# Questions at the interface: a minibinder against a terminase small subunit

The target is the terminase small subunit from an unclassified Frigoribacterium, possibly one domain of it. Proteins of this family help viruses package their DNA.

Target sequence: MKRIHYADEYLVTGDGIAAAIVEYARALALQNKSDMVDLPGMDRGGVRQRFQILLGPASQMLVSEEQTDEAEIADDRLVDEIEARIDRLRGVEPQAGEPAEGIPLDADEF

The site combines a strand running from Val47 to Leu54, a neighboring strand with Tyr6 and Glu9, and the chain's tail, where Leu105, Glu109 and Phe110 lie. The binder is a 65-residue minibinder. Its first strand pairs with the target's 47–54 strand, its second lies near Tyr6 to Glu9, and its helix covers the tail.

Starting binder sequence: SGYPLLIPQEPERDENGRIVYRYTAKLFRQEGDRAVNIGEFTSYDYDEVLREIRRMLEAARAAAN

Predicted structure:
Amino acid sequence: MKRIHYADEYLVTGDGIAAAIVEYARALALQNKSDMVDLPGMDRGGVRQRFQILLGPASQMLVSEEQTDEAEIADDRLVDEIEARIDRLRGVEPQAGEPAEGIPLDADEF
Amino acid sequence: SGYPLLIPQEPERDENGRIVYRYTAKLFRQEGDRAVNIGEFTSYDYDEVLREIRRMLEAARAAAN
């Protein structure tokens, strides 16, 4: 698995999820955009939970190897969704003019 | 300078054994290559968490002026 360092915190998640998150964070930062992502992971105590993290230029993110006896955290639907968001970000210059607010906060203002 | 945001969602069992989630919003300010925690708020009500994040962010931006 991978350790995702975010702000002064970290979480542990599967290799596939971590790779998709890193790619999306980079794509967002290159366009000076932000987005919230909800993902399965483990905290410092190995407690399985979900995390929402704000990706984009507002934060630096580092990923390192995590050696663990825990079963791989995988979510192919989440990976596919993140990849679709990357494709939309790269393939669409103007938006349709509709704000896509899945979160009440404006993620691009962070 | 930016404001990183992390929201762990801890699963808990209520008195009926049903799973509920406790949200802990952690708001940071990026200061060079370090992120400083500038506020935390915990609630079982996600909408309350979002309102508090907005309030903390507004307070942080006002204090920076």

No one has measured binding here: structures and effects alike are computed by a structure prediction model. Each mutant is built on the current lead, at first the starting design, and replaces it only if predicted to be better.

## 1. Leucine 6 to lysine, leucine 57 to histidine

In the binder's first strand, Leu6 packs against the target's Tyr6, Glu9, Phe51 and Ile53. On the helix, Leu57 rests on the target's Phe110. Would swapping leucine 6 to lysine and leucine 57 to histidine likely compromise the hold of the binder on the target?

Prediction: Yes, likely compromising it severely. The model finds no dependable placement for this mutant, so there are no new contacts to read. Probably, polar or charged side chains suit these greasy contacts poorly, though the two swaps can't be separated. The current lead stays.

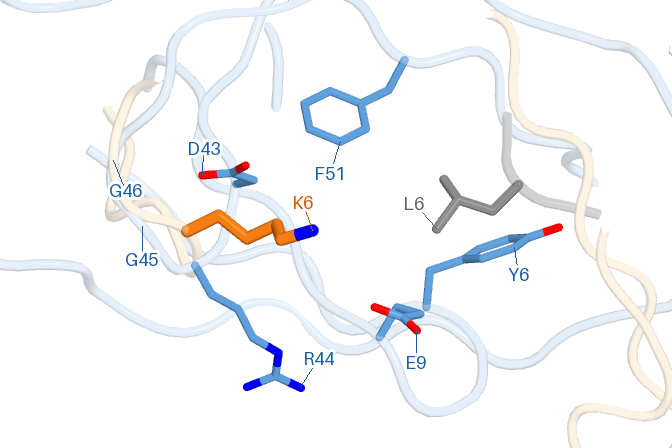
Leucine 6 to lysine, laid onto the earlier design's pose, near target Tyr6, Glu9 and Phe51; old side chain gray, new one orange, target residues blue. Here and below, any dashes link polar atoms that lie close in one sampled model; the discussion ignores those that don't recur across predictions.

## 2. Glutamine 9 to threonine, arginine 61 to tyrosine

Gln9, in the first strand, pairs backbone to backbone with the target's Arg50 and packs on it. Arg61, late in the helix, hydrogen-bonds through its side chain to the backbone of Glu109. Is the mutant with glutamine 9 to threonine and arginine 61 to tyrosine predicted to strengthen or weaken binding to the target?

Prediction: Predicted to weaken it greatly. Again the pose is unreliable. Threonine is shorter than glutamine and tyrosine lacks arginine's positive charge; either loss may matter. The current lead is unchanged.

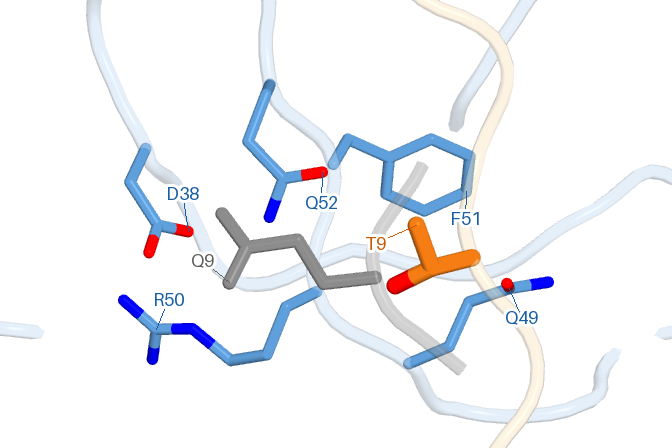
Glutamine 9 to threonine, near target Arg50, Gln49 and Gln52.

## 3. Proline 8 to isoleucine, glutamate 10 to tryptophan

Both residues sit in the first strand. Pro8 packs on the target's Phe51, while Glu10 lies near Asp43, a like charge. I would be grateful to learn whether the mutant with proline 8 to isoleucine and glutamate 10 to tryptophan is expected to keep, gain or lose binding to the target.

Prediction: Likely to lose binding, by a wide margin. No trustworthy interface emerges, even though the swap at 10 removes the like charge. Two bulkier side chains so close together may crowd the strand, but that is only an inference. The current lead stays.

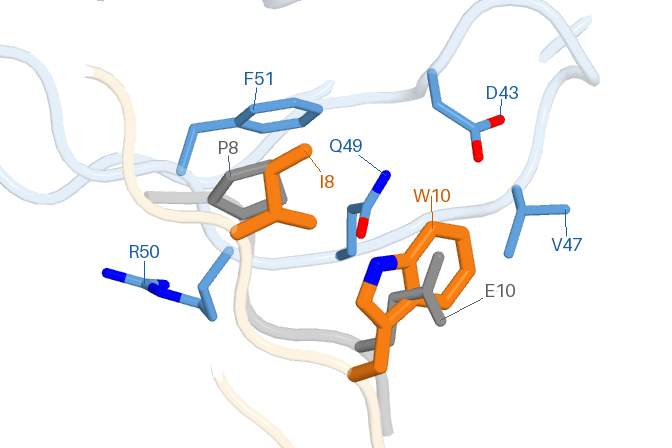
Proline 8 to isoleucine and glutamate 10 to tryptophan, near target Asp43, Val47 and Phe51.

## 4. Proline 8 to serine, phenylalanine 28 to tryptophan

Pro8 still packs on Phe51. In the second strand, Phe28 touches the target's Ala7 and Asp8. Would swapping proline 8 to serine and phenylalanine 28 to tryptophan likely compromise the hold of the binder on the target?

Prediction: Unlikely; the hold would probably tighten. Ser8 keeps its contact with Phe51. Trp28 reaches Tyr6, Ala7, Asp8 and Glu9 and hydrogen-bonds to Asp8, while the unchanged Glu10 now packs on Val47. Tryptophan's larger aromatic surface and its polar ring NH plausibly help, though serine may share the credit. This mutant becomes the current lead.

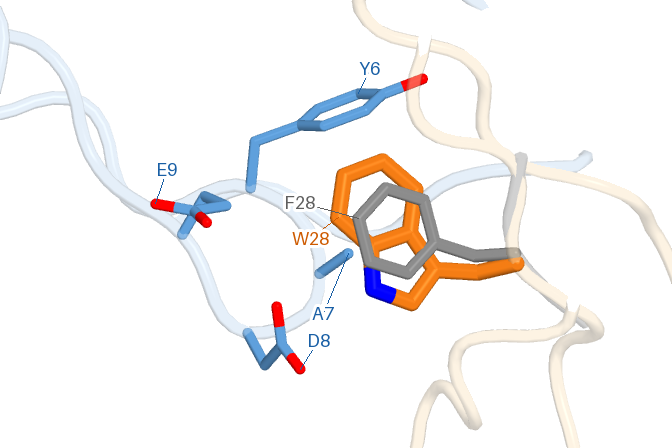
Phenylalanine 28 to tryptophan, near target Tyr6, Ala7, Asp8 and Glu9.

## 5. Leucine 6 to proline, proline 11 to isoleucine

Leu6 holds its packing on Tyr6, Glu9, Phe51 and Ile53; Pro11, at the far end of the same strand, packs on Gln49. Is the mutant with leucine 6 to proline and proline 11 to isoleucine predicted to strengthen or weaken binding to the target?

Prediction: Predicted to weaken it greatly, with no settled pose. Proline is rigid and has no backbone NH, so it may disturb a pairing strand at position 6. The part played by isoleucine 11 is unknown. The current lead stays.

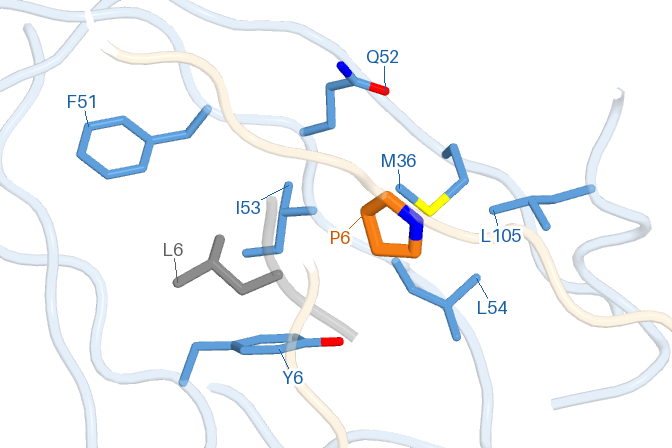
Leucine 6 to proline, laid onto the earlier design's pose, near target Tyr6, Phe51 and Ile53.

## 6. Tyrosine 3 to glutamate, leucine 50 to isoleucine

Tyr3, in the loop before the first strand, packs on Phe110. Leu50, on the helix, packs on Leu105. I would be grateful to learn whether the mutant with tyrosine 3 to glutamate and leucine 50 to isoleucine is expected to keep, gain or lose binding to the target.

Prediction: Likely to lose binding heavily; the model can't place the mutant with confidence. Replacing an aromatic ring with a negative charge beside Phe110 is the more drastic change and the likelier culprit, but the pair isn't resolved. The current lead holds.

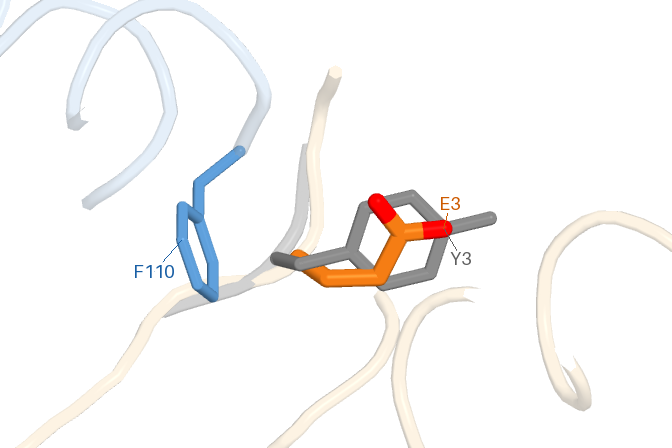
Tyrosine 3 to glutamate, laid onto the earlier design's pose, near target Phe110.

## 7. Arginine 51 to lysine, arginine 61 to lysine

Both residues are on the helix. Arg51 has no steady contact with the target; Arg61 packs on Glu109 and hydrogen-bonds to its backbone. Would swapping arginine 51 to lysine and arginine 61 to lysine likely compromise the hold of the binder on the target?

Prediction: Unlikely; the hold probably stays about the same. Lys61 keeps the hydrogen bond but not the packing, and Lys51 still touches nothing steadily. Both swaps preserve positive charge, which probably explains the small effect. With no gain, the current lead stays.

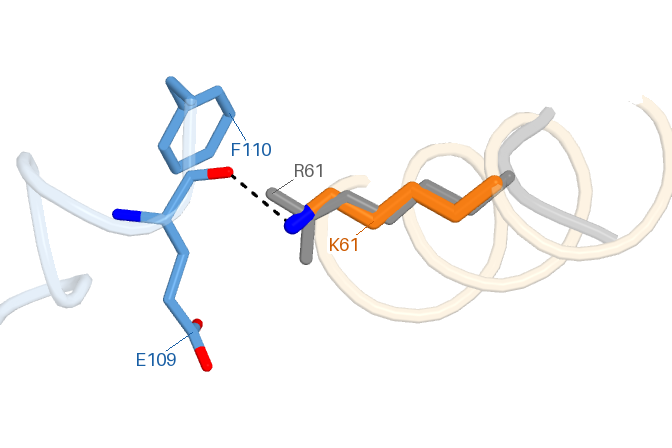
Arginine 61 to lysine, near target Glu109 and Phe110.

## 8. Isoleucine 7 to tyrosine, tyrosine 46 to histidine

Ile7, in the first strand, pairs by backbone with the target's Gln52 and packs on it. Tyr46, at the helix's start, hydrogen-bonds to the same Gln52 and packs there too. Is the mutant with isoleucine 7 to tyrosine and tyrosine 46 to histidine predicted to strengthen or weaken binding to the target?

Prediction: Predicted to weaken it greatly, and no confident interface is left to inspect. Tyrosine may be too large for isoleucine's place, but both swaps meet at Gln52 and can't be told apart. The current lead stays.

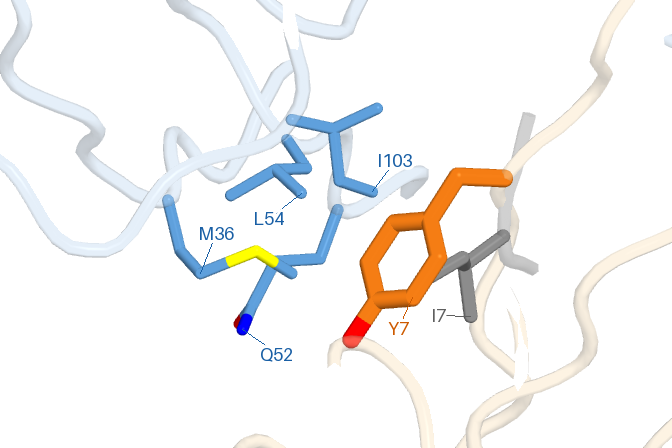
Isoleucine 7 to tyrosine, near target Met36, Gln52 and Ile103.

## 9. Glutamine 9 to asparagine, leucine 50 to proline

Gln9 pairs with and packs on Arg50, as before; Leu50 packs on Leu105 from the helix. I would be grateful to learn whether the mutant with glutamine 9 to asparagine and leucine 50 to proline is expected to keep, gain or lose binding to the target.

Prediction: Likely to lose binding, and by a lot, with no reliable pose. Proline within a helix tends to break it, which is a likely cause. Asparagine, shorter than glutamine, may add to the harm. The current lead stays.

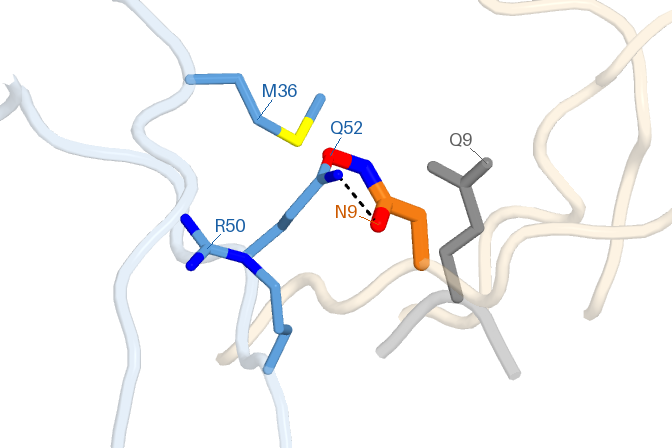
Glutamine 9 to asparagine, near target Arg50, Gln52 and Met36.

## 10. Lysine 26 to glutamine, arginine 51 to aspartate

In the second strand, Lys26 forms salt bridges with the target's Asp8 and Glu9. Arg51 on the helix still has no steady contact. Would swapping lysine 26 to glutamine and arginine 51 to aspartate likely compromise the hold of the binder on the target?

Prediction: Yes, likely compromising it severely; the predicted pose is lost. Glutamine is uncharged and can't form those salt bridges, a plausible reason, though the charge reversal at 51 may contribute. The current lead stays.

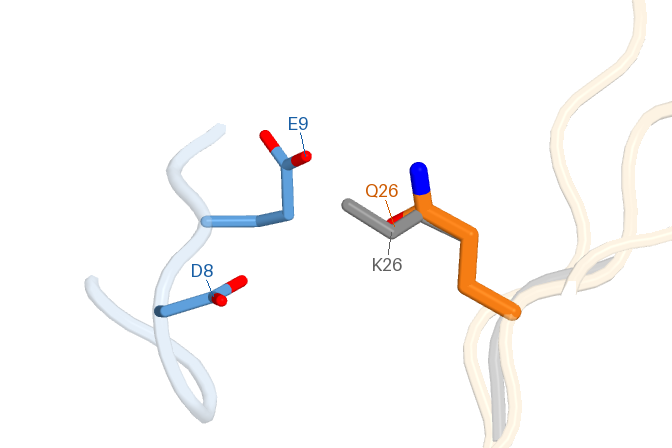
Lysine 26 to glutamine, laid onto the earlier design's pose, near target Asp8 and Glu9.

## 11. Leucine 6 to isoleucine, tyrosine 46 to arginine

Leu6 packs on Tyr6, Glu9, Phe51 and Ile53; Tyr46 packs on and hydrogen-bonds to Gln52. Is the mutant with leucine 6 to isoleucine and tyrosine 46 to arginine predicted to strengthen or weaken binding to the target?

Prediction: Neither; predicted binding stays about the same. Ile6 keeps Tyr6 and Ile53, and Arg46 packs on Ile103 instead of Gln52. Elsewhere Glu10 gains Gln49, while Ile7 and Gln9 lose their side-chain packing. Position 6 stays greasy, which may be why the change is tolerated. The current lead stays.

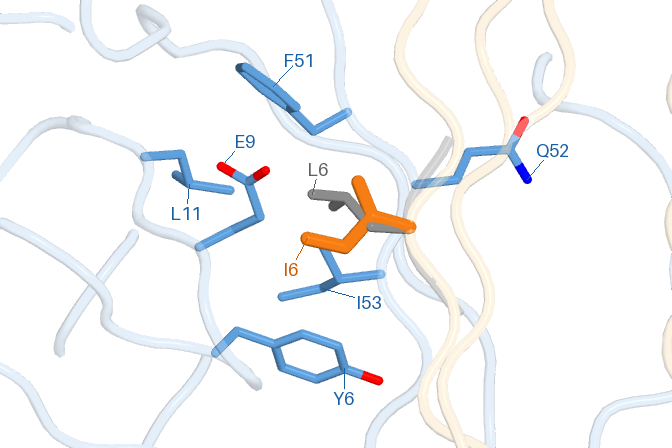
Leucine 6 to isoleucine, near target Tyr6, Glu9, Phe51 and Ile53.

## 12. Isoleucine 7 to threonine, arginine 54 to glutamate

Ile7 pairs with and packs on Gln52. On the helix, Arg54's side chain hydrogen-bonds to the backbone of Pro104. I would be grateful to learn whether the mutant with isoleucine 7 to threonine and arginine 54 to glutamate is expected to keep, gain or lose binding to the target.

Prediction: Likely to lose binding, with a large drop. Thr7 keeps the backbone pairing and even adds a hydrogen bond to Gln52, but Glu54 has no steady contact. Tyr3 and Leu5 also lose Phe110, and Leu6 loses Phe51. Reversing the charge at 54 may be to blame, though threonine's smaller greasy surface could be too. The current lead stays.

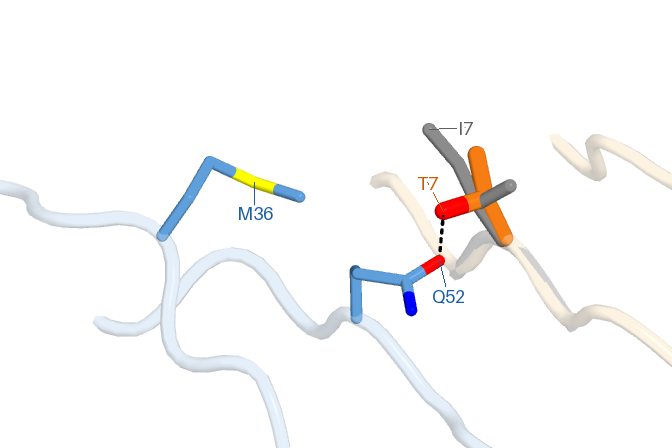
Isoleucine 7 to threonine, near target Met36 and Gln52.

## 13. Proline 4 to methionine, alanine 35 to aspartate

Pro4, in the loop leading into the first strand, packs on the target's Tyr6 and Ser59. Ala35, in the third strand, packs on Ala7. Would swapping proline 4 to methionine and alanine 35 to aspartate likely compromise the hold of the binder on the target?

Prediction: Yes, likely compromising it severely, with no dependable pose. Aspartate puts a charge where a small, greasy side chain met another alanine, a plausible cause; methionine's share is unclear. The current lead stays.

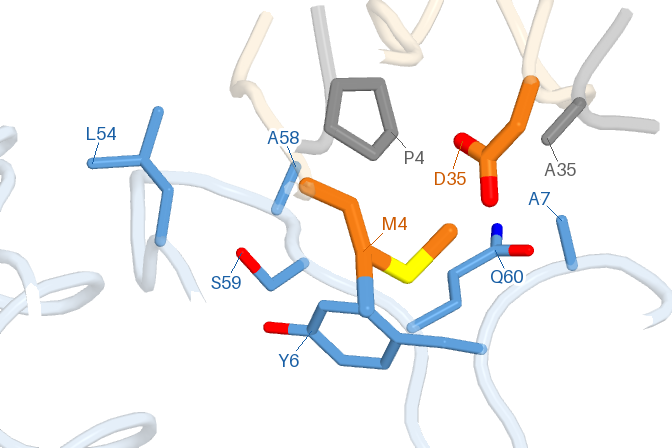
Proline 4 to methionine and alanine 35 to aspartate, near target Tyr6, Ala7 and Ser59.

## 14. Glutamate 10 to leucine, lysine 26 to arginine

Glu10, in the first strand, packs on Val47; Lys26, in the second, bridges to Asp8 and Glu9. Is the mutant with glutamate 10 to leucine and lysine 26 to arginine predicted to strengthen or weaken binding to the target?

Prediction: Predicted to strengthen it. Leu10 packs on Gln49 instead of Val47, and Arg26 keeps the salt bridge with Glu9 but not the one with Asp8. Losing a negative charge near Asp43 may help, while position 26 stays positive; the credit can't be divided. This mutant is the new current lead.

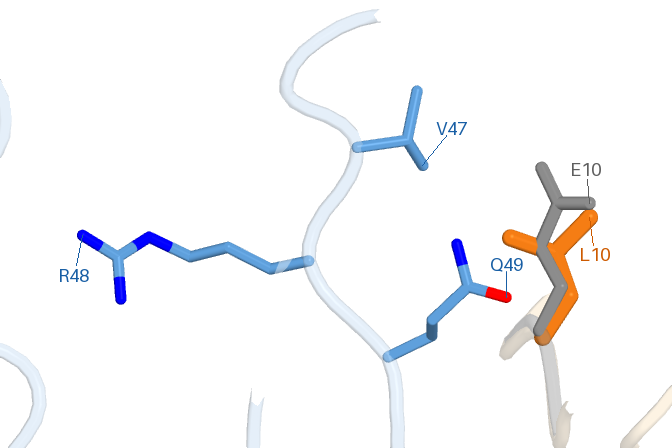
Glutamate 10 to leucine, near target Val47, Arg48 and Gln49.

## 15. Tyrosine 3 to proline, aspartate 33 to serine

Tyr3 packs on Phe110 from its loop, while Asp33, in another loop, has only a marginal contact with Gln60. I would be grateful to learn whether the mutant with tyrosine 3 to proline and aspartate 33 to serine is expected to keep, gain or lose binding to the target.

Prediction: Likely to lose binding, plainly though not drastically. Pro3 only grazes Leu54, and Ser33 touches nothing steadily. Ser1 gains Pro57, but Leu27 loses Phe110, Ile53 loses Leu105 and Arg54 loses its hydrogen bond. The missing aromatic ring at 3 is the likelier reason. The current lead stays.

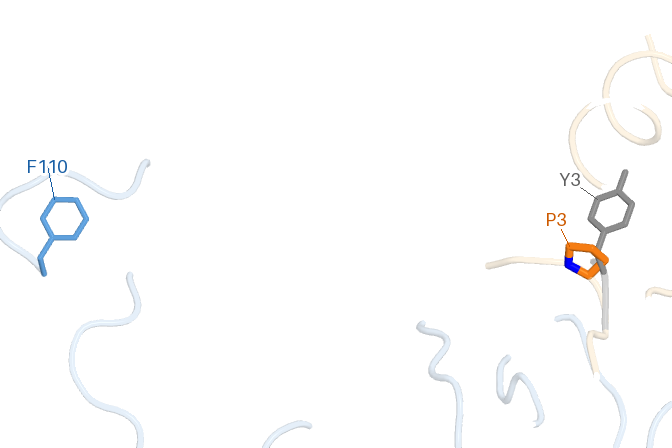
Tyrosine 3 to proline, near target Phe110.

## 16. Glutamine 9 to leucine, glutamine 30 to methionine

Gln9 pairs with and packs on Arg50. Gln30, in the second strand, makes slight contact with Ala58 and Gln60. Would swapping glutamine 9 to leucine and glutamine 30 to methionine likely compromise the hold of the binder on the target?

Prediction: Yes, likely compromising it severely. Yet Leu9 keeps the pairing and packs on both Arg50 and Gln52, Met30 packs on Gln60, and Leu50 gains Phe110. Tyr3 and Leu27 lose Phe110, and Ile7 loses its packing on Gln52. These contacts don't fully explain so large a drop. The current lead stays.

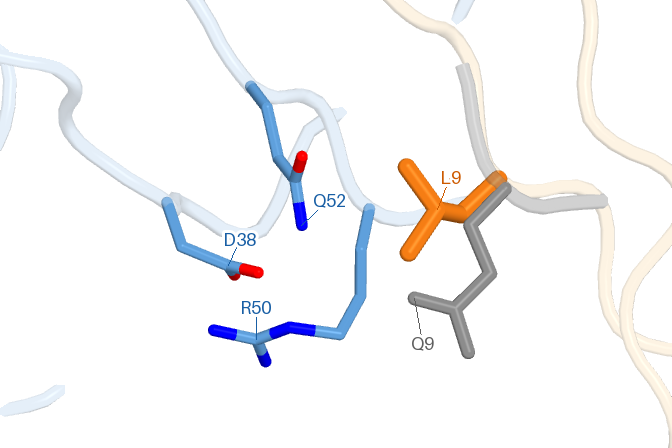
Glutamine 9 to leucine, near target Asp38, Arg50 and Gln52.

## 17. Leucine 5 to valine, arginine 54 to glutamine

Leu5, in the first strand, packs on Met36, Leu54 and Phe110, and its backbone bonds to Tyr6 and Leu54. Arg54 hydrogen-bonds to the backbone of Pro104. Is the mutant with leucine 5 to valine and arginine 54 to glutamine predicted to strengthen or weaken binding to the target?

Prediction: Predicted to weaken it, by a clear but not extreme amount. Val5 keeps the backbone bonds but packs only on Leu54, and Gln54 has no steady contact. Tyr3 and Leu27 lose Phe110, and Leu50 loses Leu105. Valine's smaller size probably costs packing; the loss of charge at 54 may matter as well. The current lead stays.

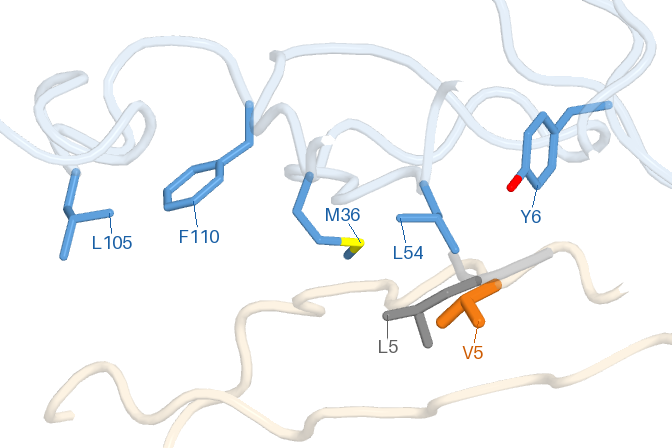
Leucine 5 to valine, near target Met36, Leu54 and Phe110.

## The best design

The overall best is the mutant from question 14. It carries serine 8, leucine 10, arginine 26 and tryptophan 28, and is predicted to bind far better than the starting design.

Final binder sequence: SGYPLLISQLPERDENGRIVYRYTARLWRQEGDRAVNIGEFTSYDYDEVLREIRRMLEAARAAAN

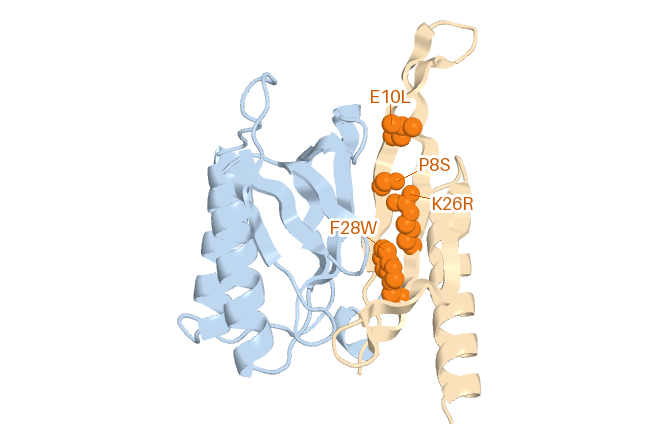
The whole final complex, target pale blue and binder pale orange, with the side chains that differ from the start as orange spheres.

## What does this target want from a binder?

The predictions favor a first strand that pairs with the target's 47–54 strand and stays greasy at positions 5, 6 and 7. Leucine suits 5, and 6 tolerates isoleucine but not, in the pairs tried, lysine or proline. Glutamine looks best kept at 9, since threonine, asparagine and leucine all came with large predicted losses, each beside another swap. At 10, leucine sits in a better mutant and tryptophan in a much worse one, so greasiness alone is no guide.

Beside Asp8 and Glu9, they favor a positive side chain at 26 and a broad aromatic one, tryptophan, at 28. Around Phe110 and Leu105, they favor tyrosine at 3 and leucines at 50 and 57. Arginine at 54 seems worth keeping, while 61 accepts lysine as well as arginine. Position 46 is less strict, since arginine is tolerated there alongside isoleucine 6.

What to avoid, on these predictions, is charge in the greasy contacts, proline within the pairing strand at 6 or in the helix at 50, and loss of positive charge at 26 or 54. Most of these lessons come from paired swaps, so each remains a hypothesis to test one residue at a time.